# A minibinder at the surface of the CI repressor

The target is the CI repressor from Enterobacterales, or possibly one domain of it: MDFKTGGQQVILRLVEAYGFSTRQMLCDHLGVSKSTLATRFMRDIFPAEWVIQCALETGVSLSWLVSGQGAIYENTADLIKLPKKKLLKEKLCDAGYCMFDRVFLPENLTEPFLLLDKDIKYIADMKFEEITDGKWLLNIDGNLSLKNLVKIPGEKVRVEGGTISFECMLKELKVIATIKNMTTEF

The starting design is a 90-residue minibinder: SREFRRLARRYATRQDIIEALAIILAQAGLELAEALYRQVVRDRRAGFSLGEIFLRVYEEAERRFNPEQREALERFAERVLRELIRRANQ

Predicted structure:
């Protein structure tokens, strides 16, 4: 295998495997700049890390991603089409869909979606039981944001997630989704 | 080392597994990379933690690599160890 060439075709297969319509969607998903992807595309550079990530996330066979040969999917893949949403300027924008193999998703998801915030991807669920300590998508005075919640005595929470923390009553929170935080280490 | 294995079991991530498999693909080729990729999927379905999966991939590469390939793996392990220490201290 000549890993110095064939990168253009591999990148196109990555776009197909994720169910994206554009290379920009791939950039957004991978957290890479347009110039980085364009450079690898134009120079025909084999993107080994992106290939492995795609195979693990989608269940698309490594053989097909690398060579275009063989079955597209592993015969054991259990695929789910996740809605994708981007948190931009305190609003949640629809960003299409992404294919995932369930084996790499948290268990007990009910209404899951892929949430993009800056350079970080989260698995989120719009259904939840009780508010617990952890990361949550909140609506604060009409503005959506990701915050860490820490419950404190008196039916209060400490809200953290920026340079400034504050406290409020638990009843005052408007919660949109719980964060499962499956893919946070990029 | 024993510290590397201890820290990796607790703090290794999906990204560490991706990078390990990418090195295996680049250094040893598709056949080994595909076998270990399939093992990762089987191990995850069997309930292994990410740290356990990472170590199983790393140790198989260590066993299978020739001396030149092992140098690349050692540089990778040094980089990962630094990150593991950083994560442990957060």
């Amino acid at each position: 295998m000549d890993f110095k060439t064939g990168g253009q075709q591999v990148i196109l297969r990555l776009v197909e495997a994720y169910g994206f319509s554009t290379r920009q969607m791939l950039c957004d998903h991978l957290g890479v700049s347009k110039s980085t992807l364009a450079t690898r595309f134009m120079r025909d550079i084999f993107p080994a890390e992106w290939v492995i990530q795609c195979a693990l996330e989608t269940g698309v066979s490594l053989s097909w991603l690398v060579s275009g040969q063989g079955a597209i999917y592993e015969n054991t893949a259990d695929l789910i089409k996740l809605p994708k949403k981007k948190l931009l300027k305190e609003k949640l924008c629809d960003a299409g869909y992404c294919m995932f193999d369930r084996v790499f998703l948290p268990e007990n998801l009910t209404e899951p979606f892929l949430l993009l915030d800056k350079d970080i991807k989260y698995i989120a669920d719009m259904k939840f039981e009780e508010i617990t300590d952890g990361k949550w998508l909140l609506n604060i005075d009409g503005n959506l944001s990701l915050k860490n919640l820490v419950k404190i005595p008196g039916e209060k929470v400490r809200v953290e997630g920026g340079t400034i923390s504050f406290e409020c009553m638990l009843k005052e929170l408007k919660v949109i989704a719980t964060i499962k935080n499956m893919t946070t280490e990029f | 080392s024993r510290e590397f294995r201890r820290l990796a079991r607790r703090y290794a991530t999906r990204q560490d597994i991706i990078e390990a498999l990418a090195i295996i693909l680049a250094q040893a080729g598709l056949e080994l990379a595909e076998a270990l990729y399939r093992q990762v999927v089987r191990d995850r379905r069997a309930g292994f933690s990410l740290g356990e999966i990472f170590l199983r991939v790393y140790e198989e590469a260590e066993r299978r690599f020739n001396p030149e390939q092992r140098e690349a793996l050692e540089r990778f392990a040094e980089r990962v160890l630094r990150e593991l220490i950083r994560r442990a201290n957060q």

The site is largely helical, with loops alongside. The binder's helix 2 lies against target residues Ala48, Glu49, Ile52 and Gln53, reaching Phe3 and Phe46 at one end and Glu57 and Phe186 at the other. Its helix 3 runs from the target's Leu62 and Val66, past Leu56 and Glu74, to Asp101, Val103 and Phe104.

All structures and binding effects here are computed rather than measured, so they may be mistaken. Each trial makes one swap in the parent, meaning the best design so far.

## Around the turn between helices 2 and 3

How is binding affected by A26E? Positively, according to the prediction. The binder's Ala26, on helix 2, only grazes target Phe3, whereas Glu26 rests against target Ala48. Farther away, binder Val40 gains contact with target Leu56. No salt bridge appears, so the benefit may come from the longer side chain's reach more than its charge. A26E becomes part of the parent.

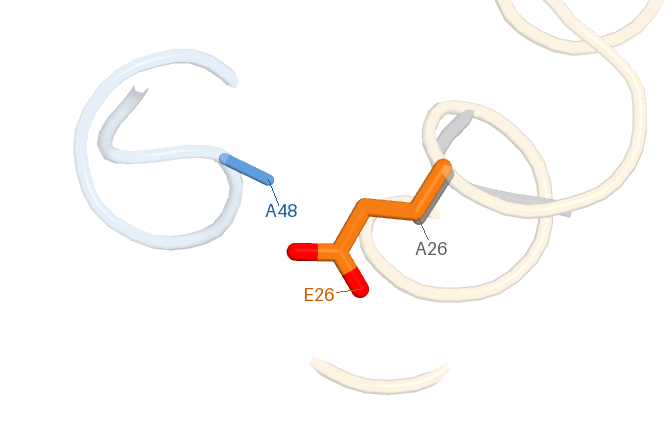
A26E beside target Ala48, with the old side chain in gray, the new one in orange and target residues in blue. In every panel, a dashed line is a polar contact in that particular model; the text counts only contacts that most of the models share.

If we make A22G, do we lose affinity? Yes, predicted affinity falls. On helix 2, the binder's Ala22 sits against target Ala48 and Glu49, while glycine merely brushes target Ala48 and Ile52. Binder Arg38 and Val40 also lose packing. Removing the methyl group probably loosens the fit, and glycine may make the helix less stable. The parent keeps alanine.

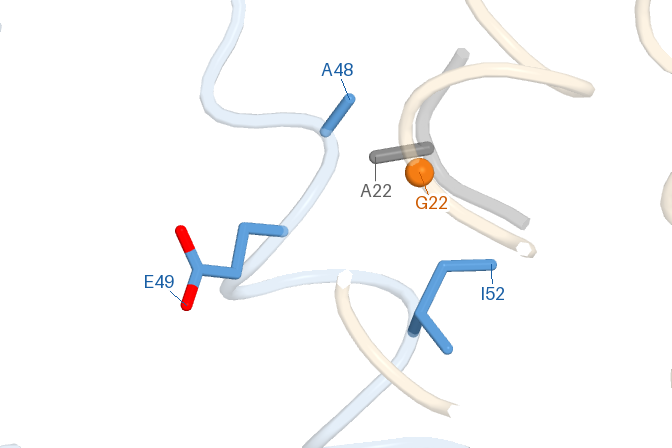
A22G with target Ala48, Glu49 and Ile52.

Is it true that the L30V variant and the parent bind about equally? No, the variant is predicted to bind worse. The binder's Leu30, on helix 3, touches target Leu62, Ser63 and Val66. Valine misses Ser63, and binder Tyr37, Arg38 and Val40 lose some packing along the same helix. Both side chains are hydrophobic, so leucine's extra length or greater preference for helices likely makes the difference. Leucine stays.

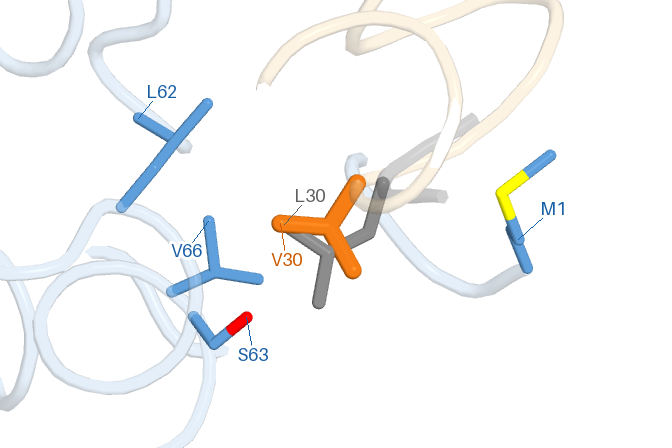
L30V among target Met1, Leu62, Ser63 and Val66.

## Helix 3 beside the target's Val103 and Phe104

Does R45F disrupt the binder's association with the target? No, modelled association is about the same. The binder's Arg45 hydrogen-bonds to target Thr76 and leans on target Val103. Phenylalanine cannot make those bonds, but the binder shifts and the ring meets target Phe100, Phe104 and Thr184, while binder Ile17 and Val40 reach target Phe186. New hydrophobic packing appears to offset the lost polar contacts. With no clear gain, the swap is not kept.

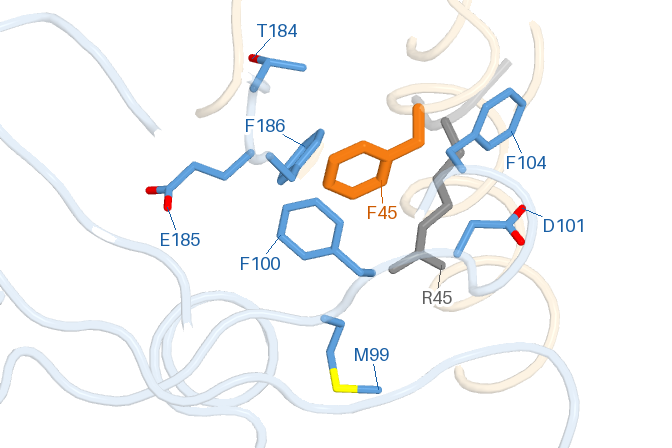
R45F near target Phe100, Phe104 and Thr184, with the old binder laid onto the new pose.

What does R44K do to binding? Very little, in the prediction. The binder's Arg44 lies against target Phe104. Lysine preserves that contact, touches target Val103 and hydrogen-bonds to its backbone, although binder Val40 parts from target Leu56. Either long, positively charged side chain seems to serve here, and the parent retains arginine.

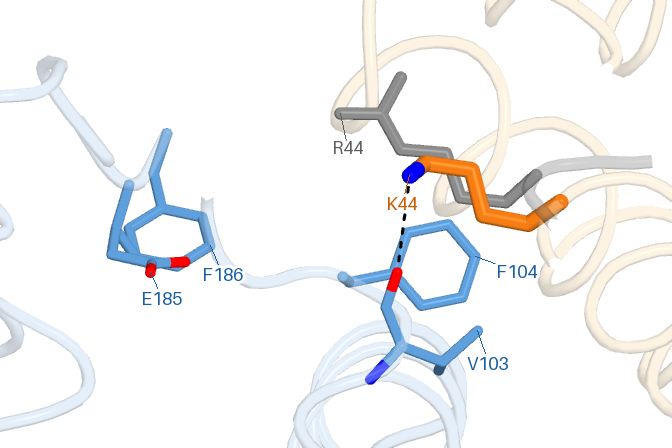
R44K with target Val103, Phe104, Glu185 and Phe186.

## Along the face of helix 2

Does making L25Y cost affinity? Yes, computed affinity falls sharply. The binder's Leu25 nestles against target Phe3 and Phe46. Tyrosine keeps Phe46 but trades Phe3 for target Val66, and binder Arg38 loses its packing against target Glu74. A large, rigid ring with a polar hydroxyl probably fits this hydrophobic patch poorly. The swap is dropped.

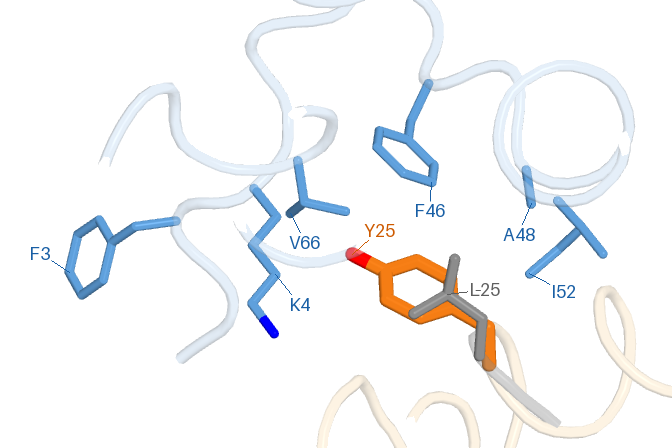
L25Y among target Phe3, Phe46, Ala48, Ile52 and Val66.

The I18A variant and the parent bind about equally: true or false? False; the variant is expected to bind far worse. The binder's Ile18 spans target Glu49, Ile52 and Gln53, whereas alanine only skims target Ile52 and Leu56. The salt bridge from binder Arg14 to target Glu57 also disappears, and binder Glu26 comes near the similarly charged target Glu49. Isoleucine's bulk seems to seat this helix on the target, and the parent keeps it.

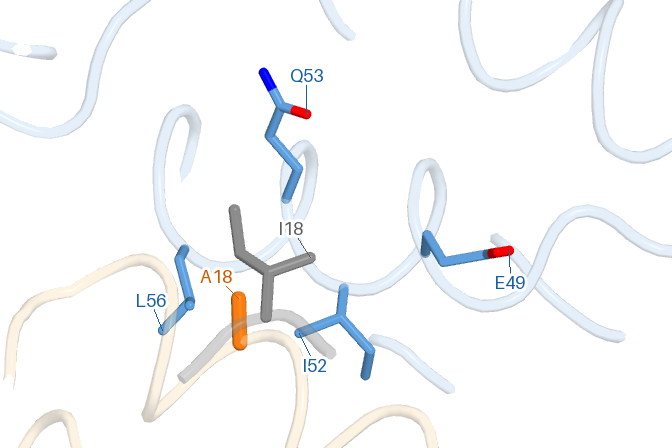
I18A facing target Glu49, Ile52, Gln53 and Leu56.

Is association with the target disrupted by L25V? Yes, severely, in the model. Valine at binder position 25 still touches target Phe3 and Phe46 and even adds target Ala48, so its own contacts do not explain the drop. Binder Leu30, Arg38 and Val40 all lose packing, however, perhaps because the shorter, beta-branched side chain changes how the binder settles. Together with the tyrosine result, this suggests that leucine's particular shape matters. Leucine remains.

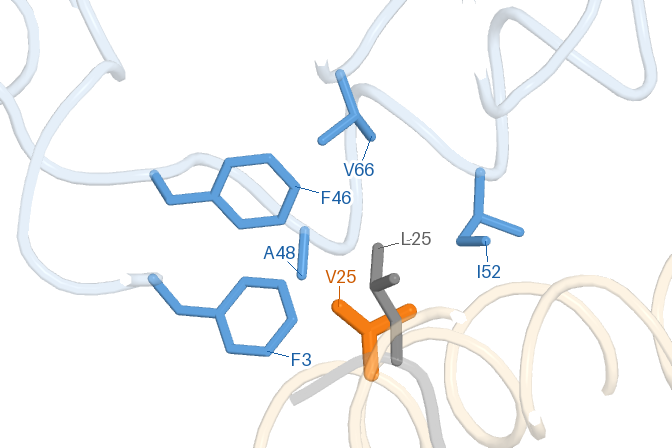
L25V with target Phe3, Phe46, Ala48, Ile52 and Val66.

How does I18D affect binding? Very negatively, by the prediction. The variant yields no reliable bound structure, so its contacts cannot be described. In the parent, binder Ile18 lies against the target's hydrophobic Ile52 and acidic Glu49. Aspartate would remove nonpolar bulk, as alanine does, and would probably add the costs of burying a charge and repelling Glu49. The parent is unchanged.

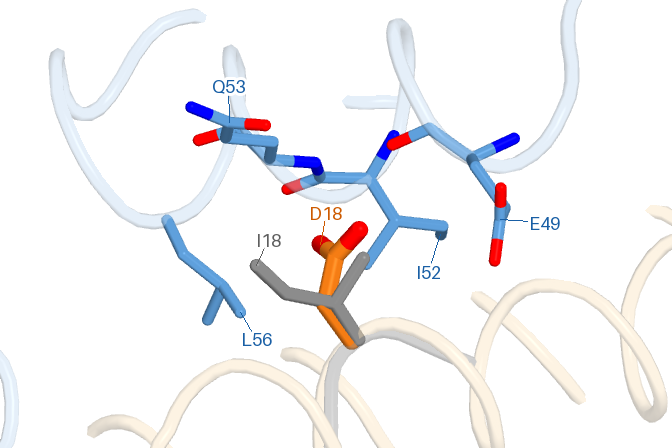
The I18D variant laid onto the parent's pose, with target Glu49, Ile52, Gln53 and Leu56.

If we make A22L, is affinity lost? Yes, predicted affinity drops a long way. Like alanine, leucine at binder position 22 touches target Ala48 and Glu49, but its neighbours rearrange. Binder Ile18 exchanges target Glu49 for Leu56, and binder Leu25 loses target Phe46. The helices probably approach too closely here to admit leucine without disturbing the surrounding fit. The swap is set aside.

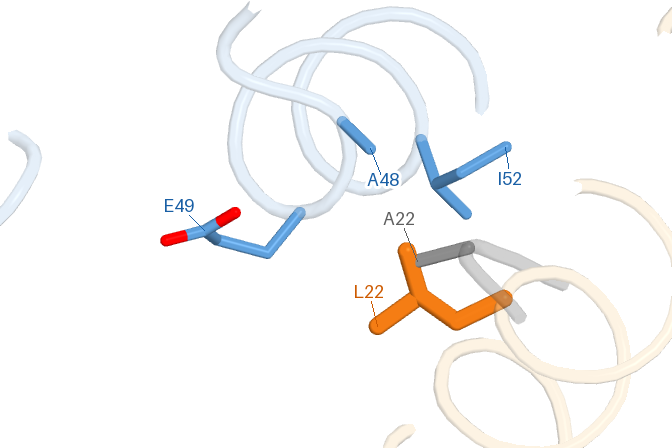
A22L beside target Ala48, Glu49 and Ile52.

Is it true that the A22S variant binds about as well as the parent? Yes, the two are predicted to bind about equally. Serine preserves alanine's contacts with target Ala48 and Glu49, and no contacts change elsewhere. Binder position 22 therefore seems governed by size: glycine offers too little, leucine too much, and a small hydroxyl is tolerated. The parent continues with alanine.

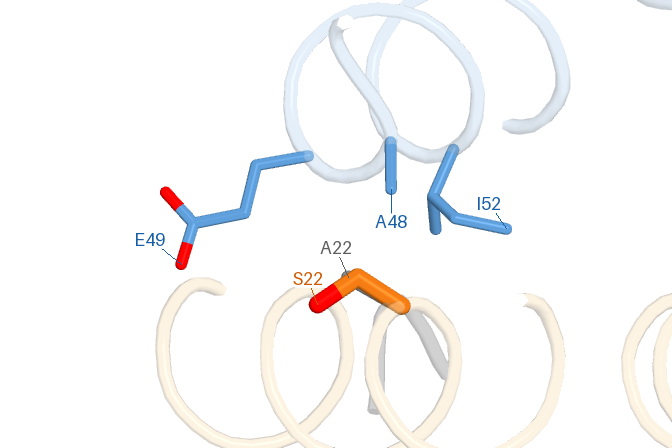
A22S against target Ala48, Glu49 and Ile52.

Does R14F disrupt association with the target? No, the model has it promoting association. The binder's Arg14 forms a salt bridge with target Glu57 and touches target Phe186. Phenylalanine gives up the bridge but lies among target Leu56, Glu57, Phe104 and Phe186. Hydrogen bonds also appear from binder Glu34 to target Ser63 and from binder Arg44 to the backbone of target Phe186. Covering this largely hydrophobic patch is plausibly worth more than the charge pair. R14F joins A26E in the parent.

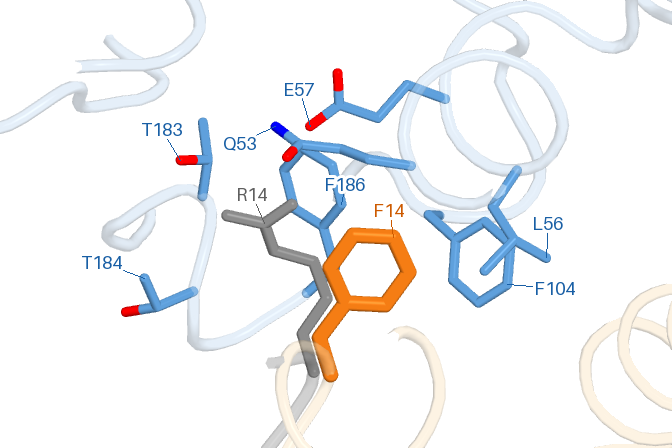
R14F among target Leu56, Glu57, Phe104 and Phe186.

## Around the target's Leu56 and its Glu74 loop

What effect does V41M have on binding? A negative one, as computed. The binder's Val41, on helix 3, makes only glancing contact with target Leu56, Thr76 and Val103. Methionine reaches target Phe104, but binder Glu34 loses a hydrogen bond to target Ser63, and binder Arg38 loses packing against target Glu74. Making room for the longer side chain may cost more along the helix than it gains locally. Valine stays.

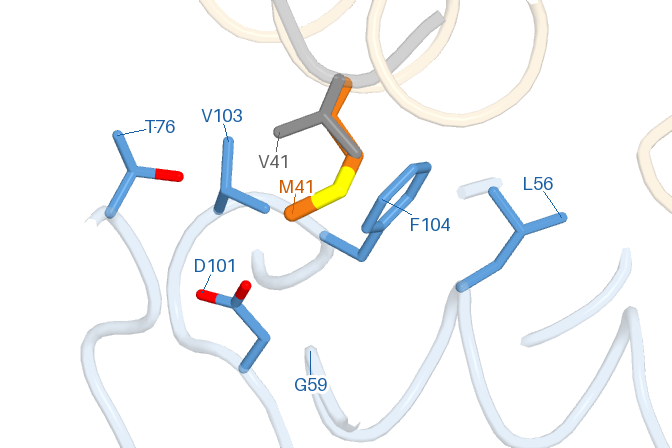
V41M with target Leu56, Thr76, Val103 and Phe104.

Do we lose affinity with R45K? Yes, affinity is expected to fall. In the current parent, binder Arg45 hydrogen-bonds to the backbone of target Thr76, touches target Val103 and forms a salt bridge with target Asp101. Lysine keeps the first two but loses the bridge, and binder Glu34, Arg38 and Val40 also lose contacts. Arginine's broad tip can probably serve both polar partners at once. Lysine apparently cannot, and it lacks the compensating packing seen with phenylalanine. Arginine is retained.

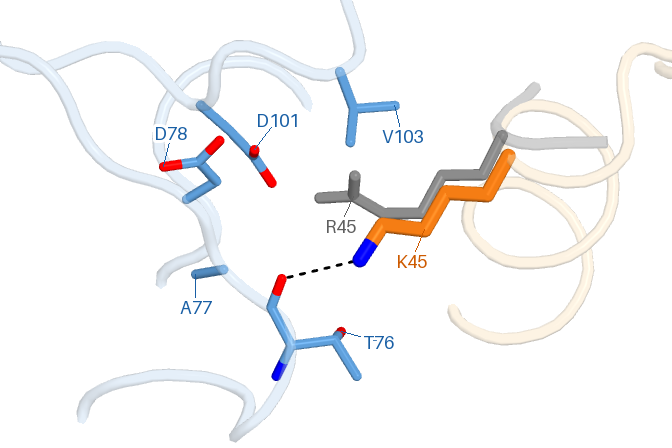
R45K near target Thr76, Asp78, Asp101 and Val103.

True or false: the R38Y variant and the parent bind about equally? False; the variant's modelled binding is far worse. The binder's Arg38, on helix 3, lies along target Glu74 and forms a salt bridge with it. Tyrosine offers Glu74 only a hydrogen bond. Binder Glu34 also loses its hydrogen bonds to target Ser63, and binder Tyr37 its bond to the backbone of target Val60. The charge pair likely steadies this wider network, and the parent keeps arginine.

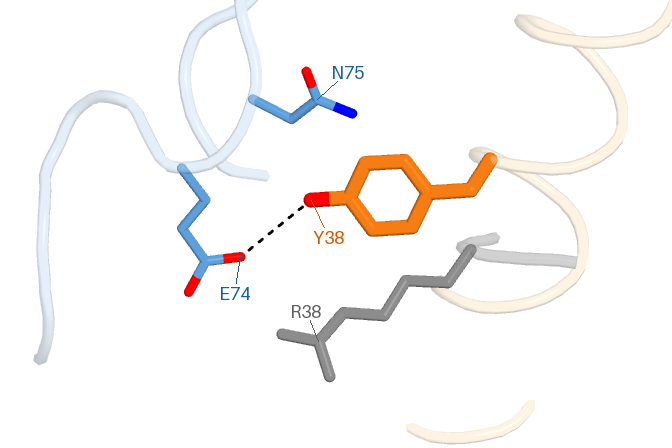
R38Y beside target Glu74 and Asn75.

Does L21K disrupt the binder's association with the target? Yes, the predicted disruption is large. The binder's Leu21, on helix 2, rests on target Ile52 and Leu56. The lysine variant cannot be placed on the target with confidence, leaving no new contacts to compare. A likely cause is the cost of taking a charged group out of water and setting it against two hydrophobic side chains. The swap is not carried forward.

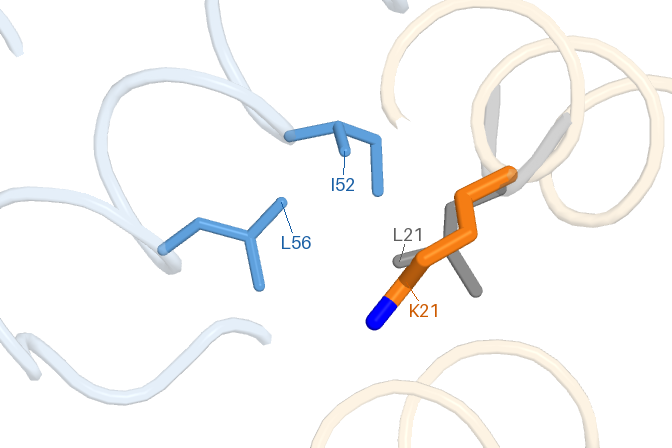
The L21K swap, with target Ile52 and Leu56.

## The interface as a whole

The best design carries A26E and R14F. It is predicted to bind far better than the starting design, and its interface is modelled with confidence.

Its sequence is: SREFRRLARRYATFQDIIEALAIILEQAGLELAEALYRQVVRDRRAGFSLGEIFLRVYEEAERRFNPEQREALERFAERVLRELIRRANQ

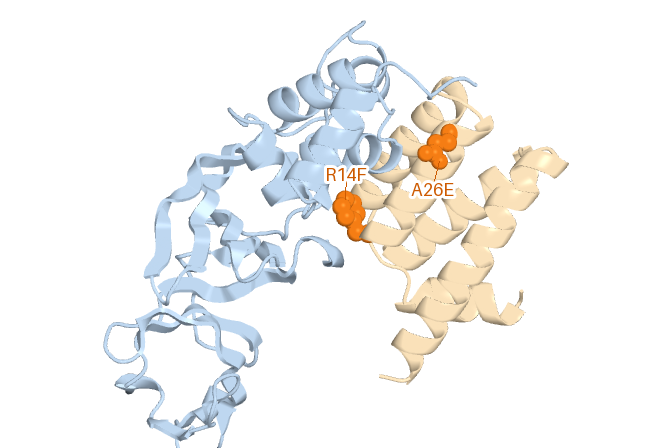
The final complex, with the target in pale blue, the binder in pale orange and the side chains changed by A26E and R14F as orange spheres.

The predictions favor a hydrophobic face on the binder's helix 2. Phe14 covers the target's Leu56, Phe104 and Phe186; Ile18 and Leu21 supply nonpolar bulk over target Ile52; and Leu25 fits against target Phe3 and Phe46. Binder position 22 suits a small side chain, alanine or serine, while position 26 does better with glutamate reaching target Ala48.

On helix 3, they favor leucine at binder position 30, compact valine at 41, and arginines at 38 and 45 to pair with target Glu74 and Asp101. Position 44 accepts arginine or lysine, and phenylalanine at 45 is a comparable alternative in a shifted pose, though it is tested only without R14F. Binder Glu34 and Tyr37 supply hydrogen bonds, but no trial tests them directly.

For predicted affinity, the changes most worth avoiding in the binder are a charge at 18 or 21, lost bulk at 18, a large side chain at 22, tyrosine or valine at 25, and tyrosine in place of Arg38. Glycine at 22, valine at 30, methionine at 41 and lysine at 45 carry smaller penalties. On this surface, keeping a residue's chemical class is often not enough, because its length and shape also appear to matter.